Scientist: What surface does this nanobody cover on its target, an N-acetylmuramoyl-L-alanine amidase family protein from Kurthia?

The target sequence is: MKFLFDYGHGGNDPGAVYGKRKESNDVLRLGQAVAKRLRAAGAVVDETRTKDTTLSLNARKKRENASKYDYFISFHRNAIAPEKAHGAEVFTYPTASNKAKKLAKQLQDALVGVGFKNRGVKTAGYYVLKYTKAPAVLLEVGFIDHTTDNKLFDGRFDEIVEAIVCVLRKLK

The starting binder is: QVQLVESGGALVQPGGSLRLSCAASGFNVGSYVMRWYRQAPGKEREWVAGMNGRTGSTSYEDSVKGRFTISRDDARNTVYLQMNSLKPEDTAVYYCNVNKGGDYWGQGTQVTVSS

This is the structural model for those sequences.
Amino acid sequence: MKFLFDYGHGGNDPGAVYGKRKESNDVLRLGQAVAKRLRAAGAVVDETRTKDTTLSLNARKKRENASKYDYFISFHRNAIAPEKAHGAEVFTYPTASNKAKKLAKQLQDALVGVGFKNRGVKTAGYYVLKYTKAPAVLLEVGFIDHTTDNKLFDGRFDEIVEAIVCVLRKLK
Amino acid sequence: QVQLVESGGALVQPGGSLRLSCAASGFNVGSYVMRWYRQAPGKEREWVAGMNGRTGSTSYEDSVKGRFTISRDDARNTVYLQMNSLKPEDTAVYYCNVNKGGDYWGQGTQVTVSS
Repeated sequence: MKFLFDYGHGGNDPGAVYGKRKESNDVLRLGQAVAKRLRAAGAVVDETRTKDTTLSLNARKKRENASKYDYFISFHRNAIAPEKAHGAEVFTYPTASNKAKKLAKQLQDALVGVGFKNRGVKTAGYYVLKYTKAPAVLLEVGFIDHTTDNKLFDGRFDEIVEAIVCVLRKLK
Repeated sequence: QVQLVESGGALVQPGGSLRLSCAASGFNVGSYVMRWYRQAPGKEREWVAGMNGRTGSTSYEDSVKGRFTISRDDARNTVYLQMNSLKPEDTAVYYCNVNKGGDYWGQGTQVTVSS
């Protein structure tokens, strides 16, 4: 099983920010913890970045297109306005394969099982979902601008990692 | 360099409609959270509407729900605020905002709702 993990933003682009908290750091930390566990279970996990570095949308697409991956997973944290929304969402492209839709449901259920409010599986026209060849999902692991979700992200970090790993290690 | 330029503010009658535009440069509106804020004279700047550019999800302040709609045009890298059923209390300078490693603001556009 060969994964490509994509960690949103990075470097000159921290993504959404709430106080000192940066989306780019949260998703790097989470994605690397998941990748470490999957590699220990025998999976190949490539990453679009491994540090807090600037990476364009086109560079992420090119990395995915340069090899045949079984799945592409983009890690993000959501935002809208301070304390206005919370919960987890998983996105696929509107014309996504059945493999991507199934994975999105499994990952959404796993995040809800950790304690995130269920905002559902949805579709979006986001660049990395549109232009990648592998079955692709985008995770919105709670809202970075909501206290409830940040308490879950920090206080149940290991459970979030385990929930995601449990889904991914069982893929064919 | 991040820039936001609002336009479309005008004087309108109560019950009228107006569409504000926010032309963005230096980043892709489809990758970030875009927001509208407003500030009436003597008041604090208040959040009005937001859109996660990545997902298309939207949210609104209670006082504008059902009357205001945030949308975007990716080809023009522009975010809109359609304002319907305007009331005198909607009178304010309207600001476009992006959260990209911090808050960036435009210069604002004046909306005046008056008979």

Colleague: It covers mostly loops, with some strand and helix residues. All structures and outcomes here are computed predictions, not measurements. Numbering runs sequentially along each chain, without an antibody scheme.

The binder's CDR1 loop lies against target H9, D13, A79 and I80. CDR2 places R54 by the target's acidic E23 and E140, and CDR3 hydrogen-bonds to the target backbone at G15 and V17. Each variant is made from, and compared with, the best design so far, the parent sequence.

Scientist: What does V to T at binder position 33 do?

Colleague: It is predicted to be helpful, and joins the parent sequence. In CDR1, threonine keeps valine's packing against target A79 and I80 and adds a hydrogen bond to the A79 backbone. The gain probably comes from adding a hydroxyl while keeping nearly the same shape.

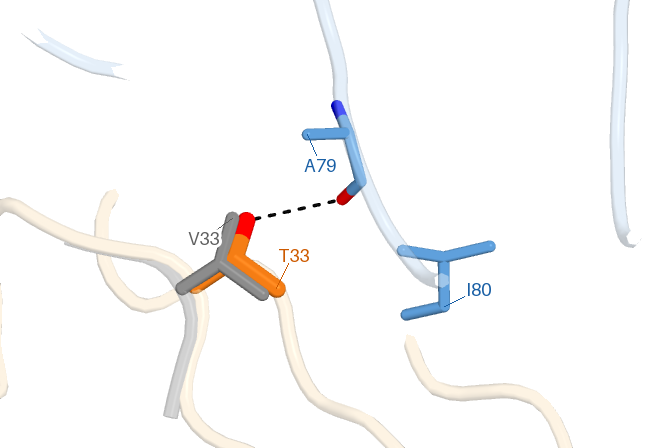
V to T at position 33 beside target A79 and I80, with the old side chain gray, the new one orange and target residues blue. Each close-up shows one of several predicted models, with close polar atoms joined by dashes; only those that persist from model to model count as bonds in the text.

Scientist: And G to N at position 30 with S to R at position 57?

Colleague: The predicted effect is strongly negative. Binder G30 in CDR1 only grazes target Y126, as binder S57 in CDR2 does target I80, E89 and F91. The variant cannot be placed reliably on the target. Crowding is possible, but neither edit can be singled out.

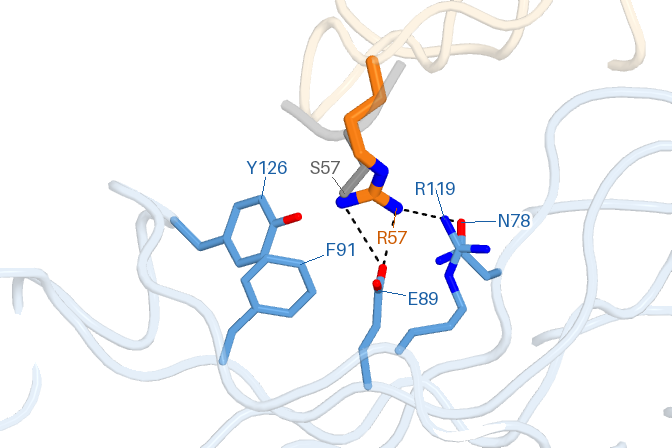
S to R at position 57, with target E89, F91 and R119.

Scientist: How about N to W at position 99 with G to Y at position 101?

Colleague: These CDR3 edits are predicted to weaken binding greatly. Binder N99 rests on target A16 and V17 and hydrogen-bonds to the V17 backbone, while binder G101 pairs backbone to backbone with target G15. No dependable pose emerges, perhaps because large rings cannot fit so close to the target's main chain.

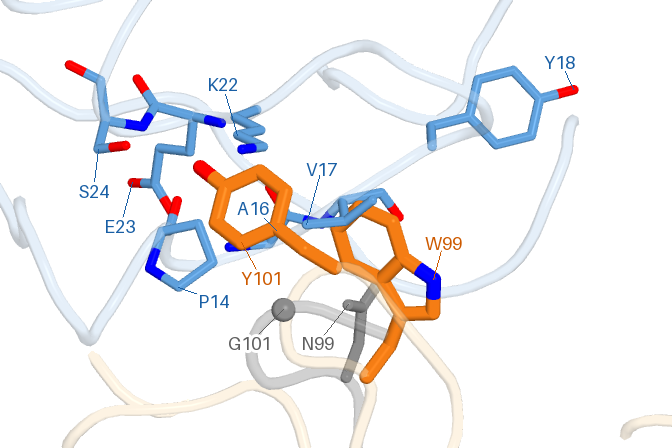
N to W at position 99 and G to Y at position 101, overlaid on the parent pose near target P14, A16 and V17.

Scientist: What about N to L at position 99?

Colleague: It is inferior by the score. Leucine still touches target A16 but loses the packing and hydrogen bond at V17, and binder R54 loses contact with target L138. Leucine is close to asparagine in size, so the missing polar amide probably matters.

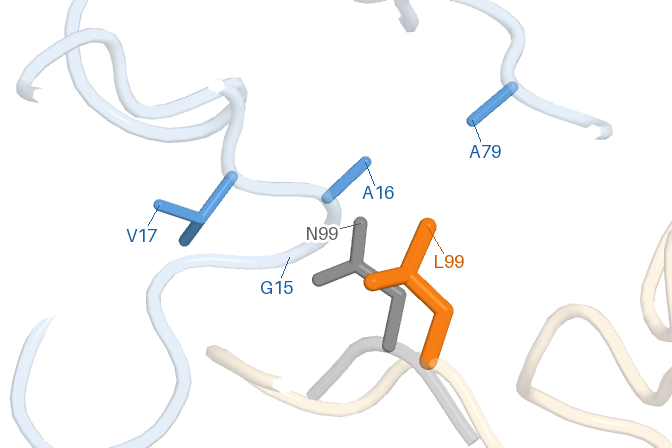
N to L at position 99, with target G15, A16 and V17.

Scientist: Suppose we combine T to V at position 33 and K to L at position 100?

Colleague: That is predicted to be very harmful. Valine cannot make threonine's side-chain hydrogen bond to target A79, and binder K100 in CDR3 only skims target N12, D13 and G15. The variant has no clear placement. Since the starting design accommodates valine, leucine is the likelier cause, though this pair cannot establish that.

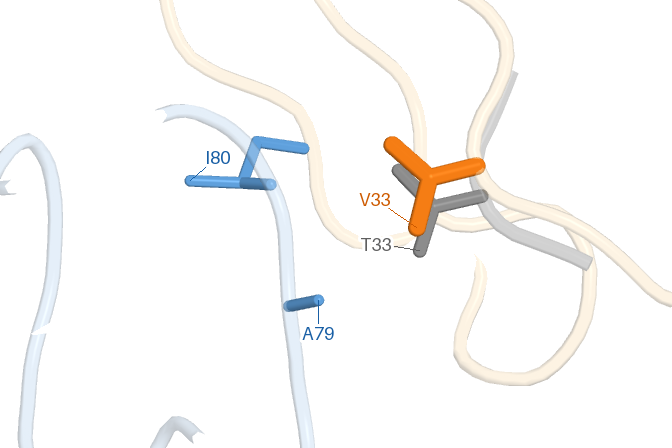
T to V at position 33, with target A79 and I80.

Scientist: What happens with G to R at position 101?

Colleague: Predicted binding weakens sharply. The parent's glycine bonds through its backbone to target G15, whereas arginine leaves the complex uncertain. That close approach may require glycine's small size or flexibility.

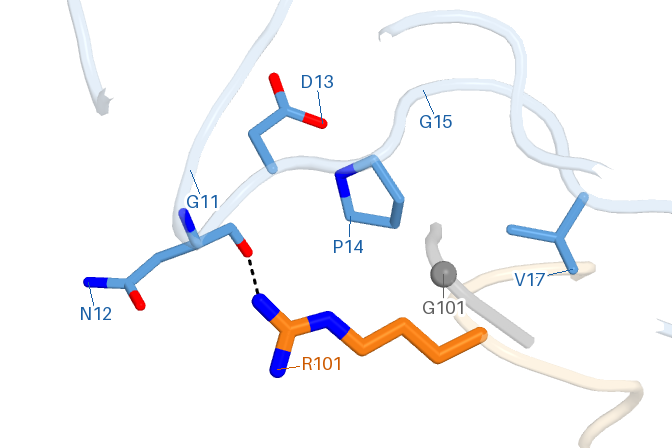
G to R at position 101, with target D13, P14 and G15.

Scientist: And S to N at position 57?

Colleague: The predicted effect is negative. Asparagine replaces serine's faint contacts with a hydrogen bond to target E89, but the salt bridge between binder framework E61 and target K84 disappears. That loss may outweigh the new bond.

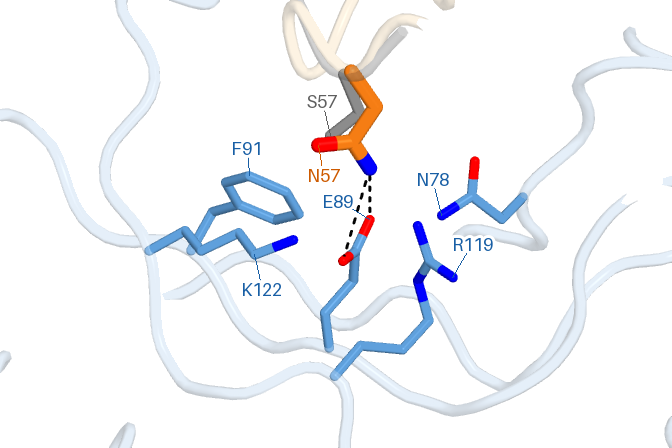
S to N at position 57, with target E89, F91 and K122.

Scientist: How do S to P at position 31 and Y to W at position 32 fare?

Colleague: They are far inferior by the score. In CDR1, tyrosine packs against target H9 and D13 and hydrogen-bonds to D13. Tryptophan lies against D13 and G15, without that bond. Of serine's light contacts with target H9, L57 and Y126, proline keeps only Y126. Binder R35 gains packing on target I80, while binder N99 loses target A16. Either the lost hydroxyl or proline's rigidity could be responsible.

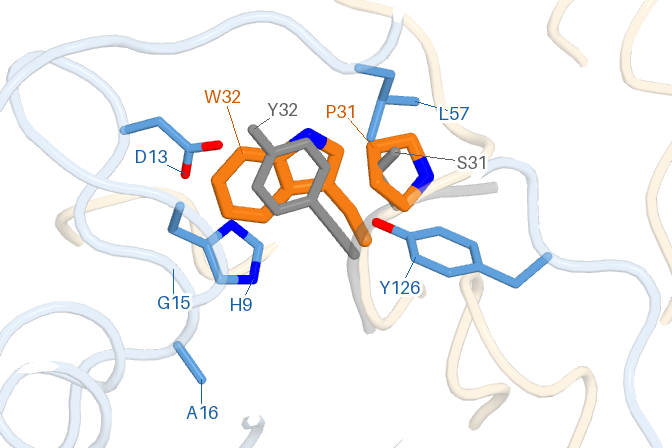
S to P at position 31 and Y to W at position 32, with target H9, D13, G15 and Y126.

Scientist: What does K to L at position 100 do alone?

Colleague: It is predicted to be very harmful, even with binder T33 in place. No trustworthy pose remains, which lysine's slight contacts do not explain. Its positive charge may suit the area around target D13.

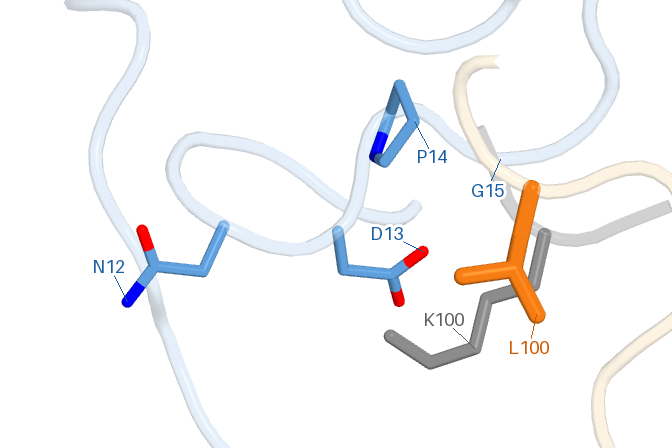
K to L at position 100, with target N12, D13 and G15.

Scientist: And G to M at position 50 with N to A at position 99?

Colleague: Together they are predicted to weaken binding markedly, and the binder's placement is unresolved. Binder G50 in CDR2 just brushes target I80, so methionine may lack room. Alanine removes the amide that suits the target's V17 backbone. Either could contribute.

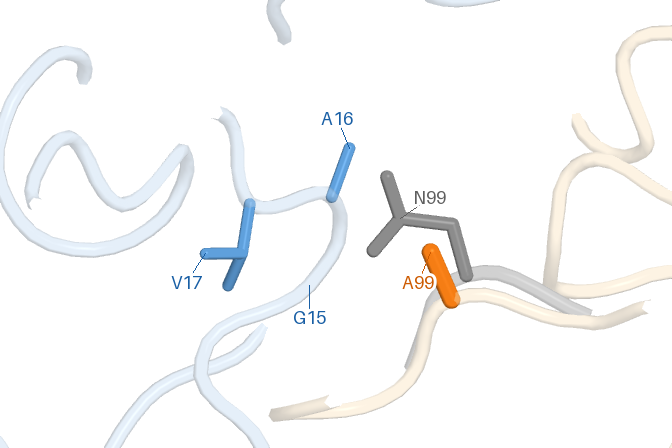
N to A at position 99, overlaid on the parent pose near target G15, A16 and V17.

Scientist: What about S to F at position 31 with T to V at position 33?

Colleague: The predicted effect is large and negative, with no reliable structure to inspect. Phenylalanine may be too bulky where serine lightly meets target H9, L57 and Y126, but valine also removes the hydroxyl that bonds to target A79.

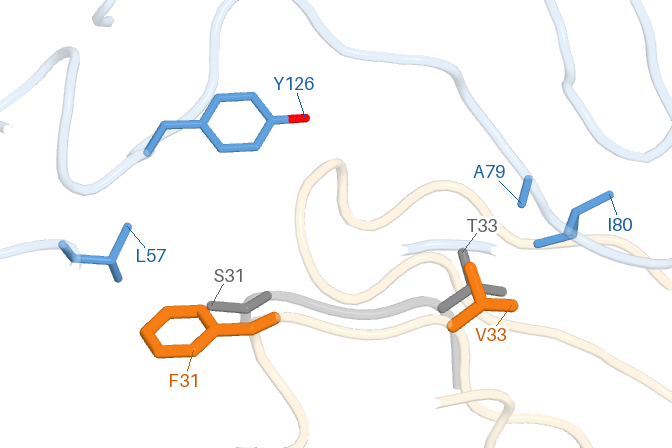
S to F at position 31 and T to V at position 33, with target L57, A79, I80 and Y126.

Scientist: And V to I at position 29 with S to I at position 31?

Colleague: This pair is predicted to strengthen binding, and both edits enter the parent sequence. Binder I31 packs against target L57, which serine hardly reaches. Neither residue at CDR1 position 29 makes steady target contact. The new hydrophobic contact is a plausible explanation, although the edits are not tested separately.

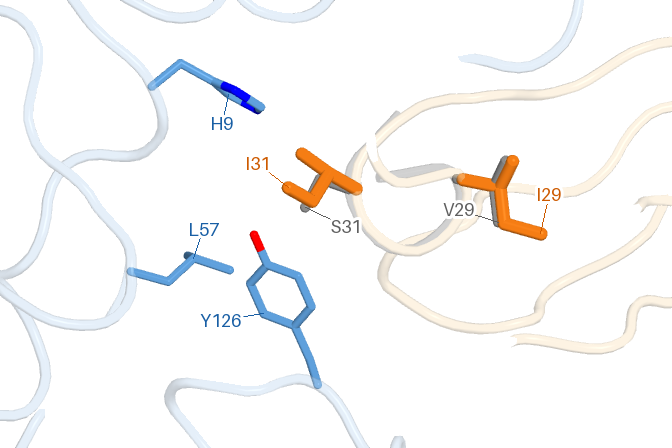
V to I at position 29 and S to I at position 31, with target H9, L57 and Y126.

Scientist: What comes of N to L at position 99 with G to R at position 102?

Colleague: By the score, it is far inferior, and its pose is uncertain. Leucine again lacks the amide for bonding to target V17. Binder G102 in CDR3 only grazes that residue, and arginine might add crowding or reshape the loop.

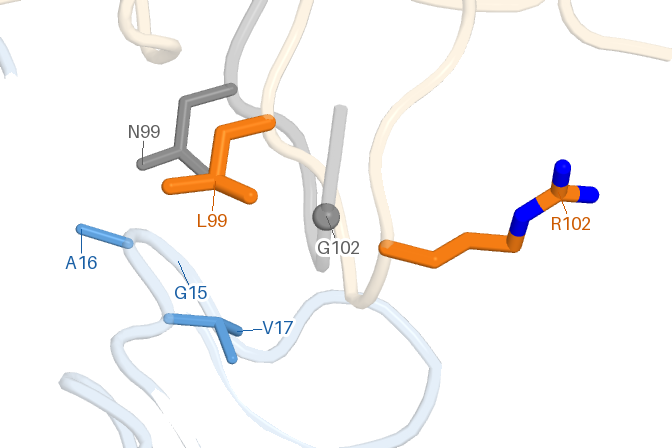
N to L at position 99 and G to R at position 102, with target G15, A16 and V17.

Scientist: How about R to N at position 54 with G to K at position 101?

Colleague: They are predicted to be severely harmful. Binder R54 forms salt bridges with target E23 and E140, hydrogen-bonds to H9, H76 and the R77 backbone, and packs against H76, Y126 and L138. Asparagine has neither that reach nor that charge. However, lysine replaces the glycine beside target G15, where arginine alone is very damaging. With no credible pose and both edits present, the blame cannot be divided.

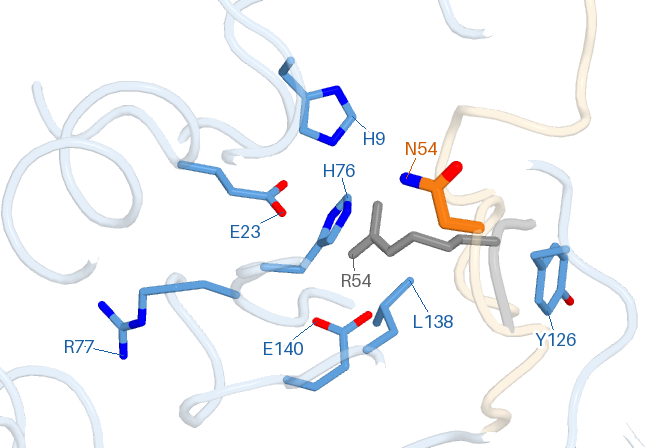
R to N at position 54, with target E23, H76, Y126 and E140.

Scientist: And S to N at position 57 with S to M at position 59?

Colleague: This variant is superior by the score and becomes the parent sequence. Binder N57 hydrogen-bonds to target E89. Also in CDR2, methionine keeps serine's contact with target I80 and extends to K84, while binder N52 gains a bond to the target's A79 backbone. Asparagine alone is unfavorable in the earlier parent, so its value seems to depend on context, perhaps methionine's longer, nonpolar side chain.

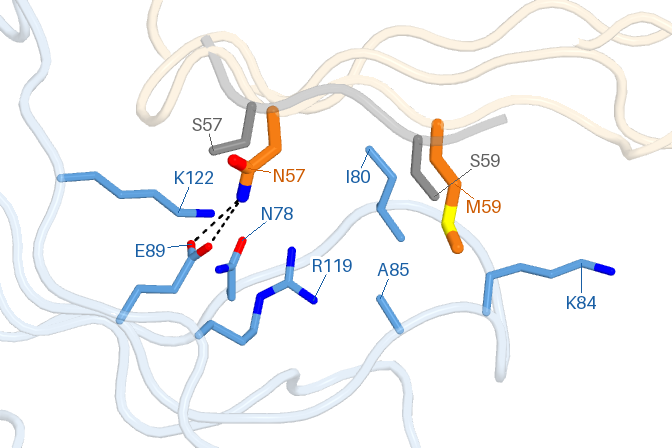
S to N at position 57 and S to M at position 59, with target I80, K84 and E89.

Scientist: What do I to E at position 31 and N to K at position 57 do?

Colleague: They are predicted to weaken binding. Glutamate still touches target L57 but brings negative charge near target D13. Lysine trades the bond to target E89 for packing on F91 and K122. Binder N52 switches a bond from target A79 to E140, and binder M59 loses target K84. Binder T33 and N99 gain packing on target A79 and A16 respectively, but repulsion and the lost contacts may count for more.

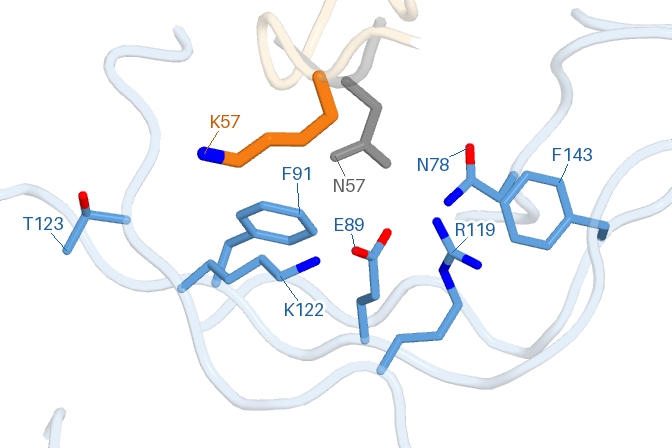
N to K at position 57, with target E89, F91 and K122.

Scientist: And T to R at position 33 with N to K at position 99?

Colleague: The predicted effect is strongly negative, and no convincing pose appears. The parent's short polar side chains bond to the target backbone at A79 and V17. Long, charged replacements probably fit poorly at one or both sites.

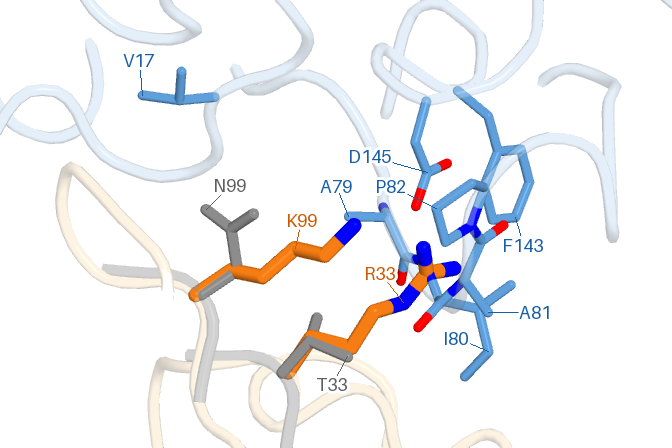
T to R at position 33 and N to K at position 99, overlaid on the parent pose near target V17, A79 and I80.

Scientist: Which design is best overall?

Colleague: It carries V to I at position 29, S to I at 31, V to T at 33, S to N at 57 and S to M at 59. It is far superior to the start by the score, and its interface is predicted with confidence.

Its sequence is: QVQLVESGGALVQPGGSLRLSCAASGFNIGIYTMRWYRQAPGKEREWVAGMNGRTGNTMYEDSVKGRFTISRDDARNTVYLQMNSLKPEDTAVYYCNVNKGGDYWGQGTQVTVSS

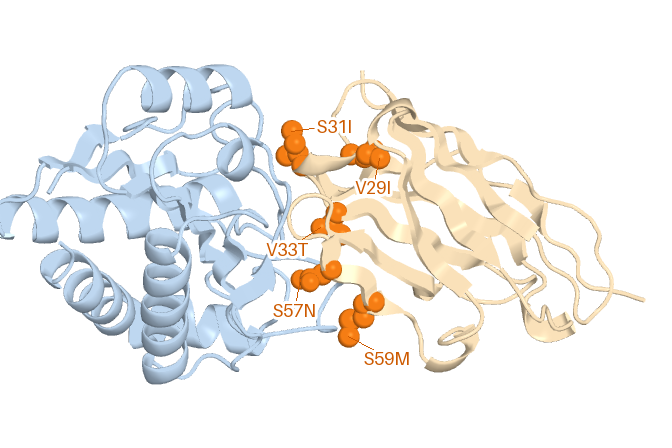
The final complex, with the target pale blue, the binder pale orange and side chains that differ from the start as orange spheres.

Scientist: So what does this target want from a binder?

Colleague: The predictions favor short polar side chains against the target's loop backbone, with binder T33 at target A79 and binder N99 at target V17, plus glycine at binder position 101 beside target G15. The favored designs keep binder R54 reaching target E23 and E140, and binder Y32 bonding to target D13. Binder R35, W47, N52 and T55 also make contacts, though alternatives are untested.

Around these, the predictions favor nonpolar packing, with binder I31 on target L57 and binder M59 on target I80 and K84, each supported only as part of a pair. Binder N57, bonding to target E89, is favored alongside M59. They disfavor bulky replacements in CDR3, leucine in place of binder K100 and, less certainly, large rings at binder position 31 or negative charge near target D13.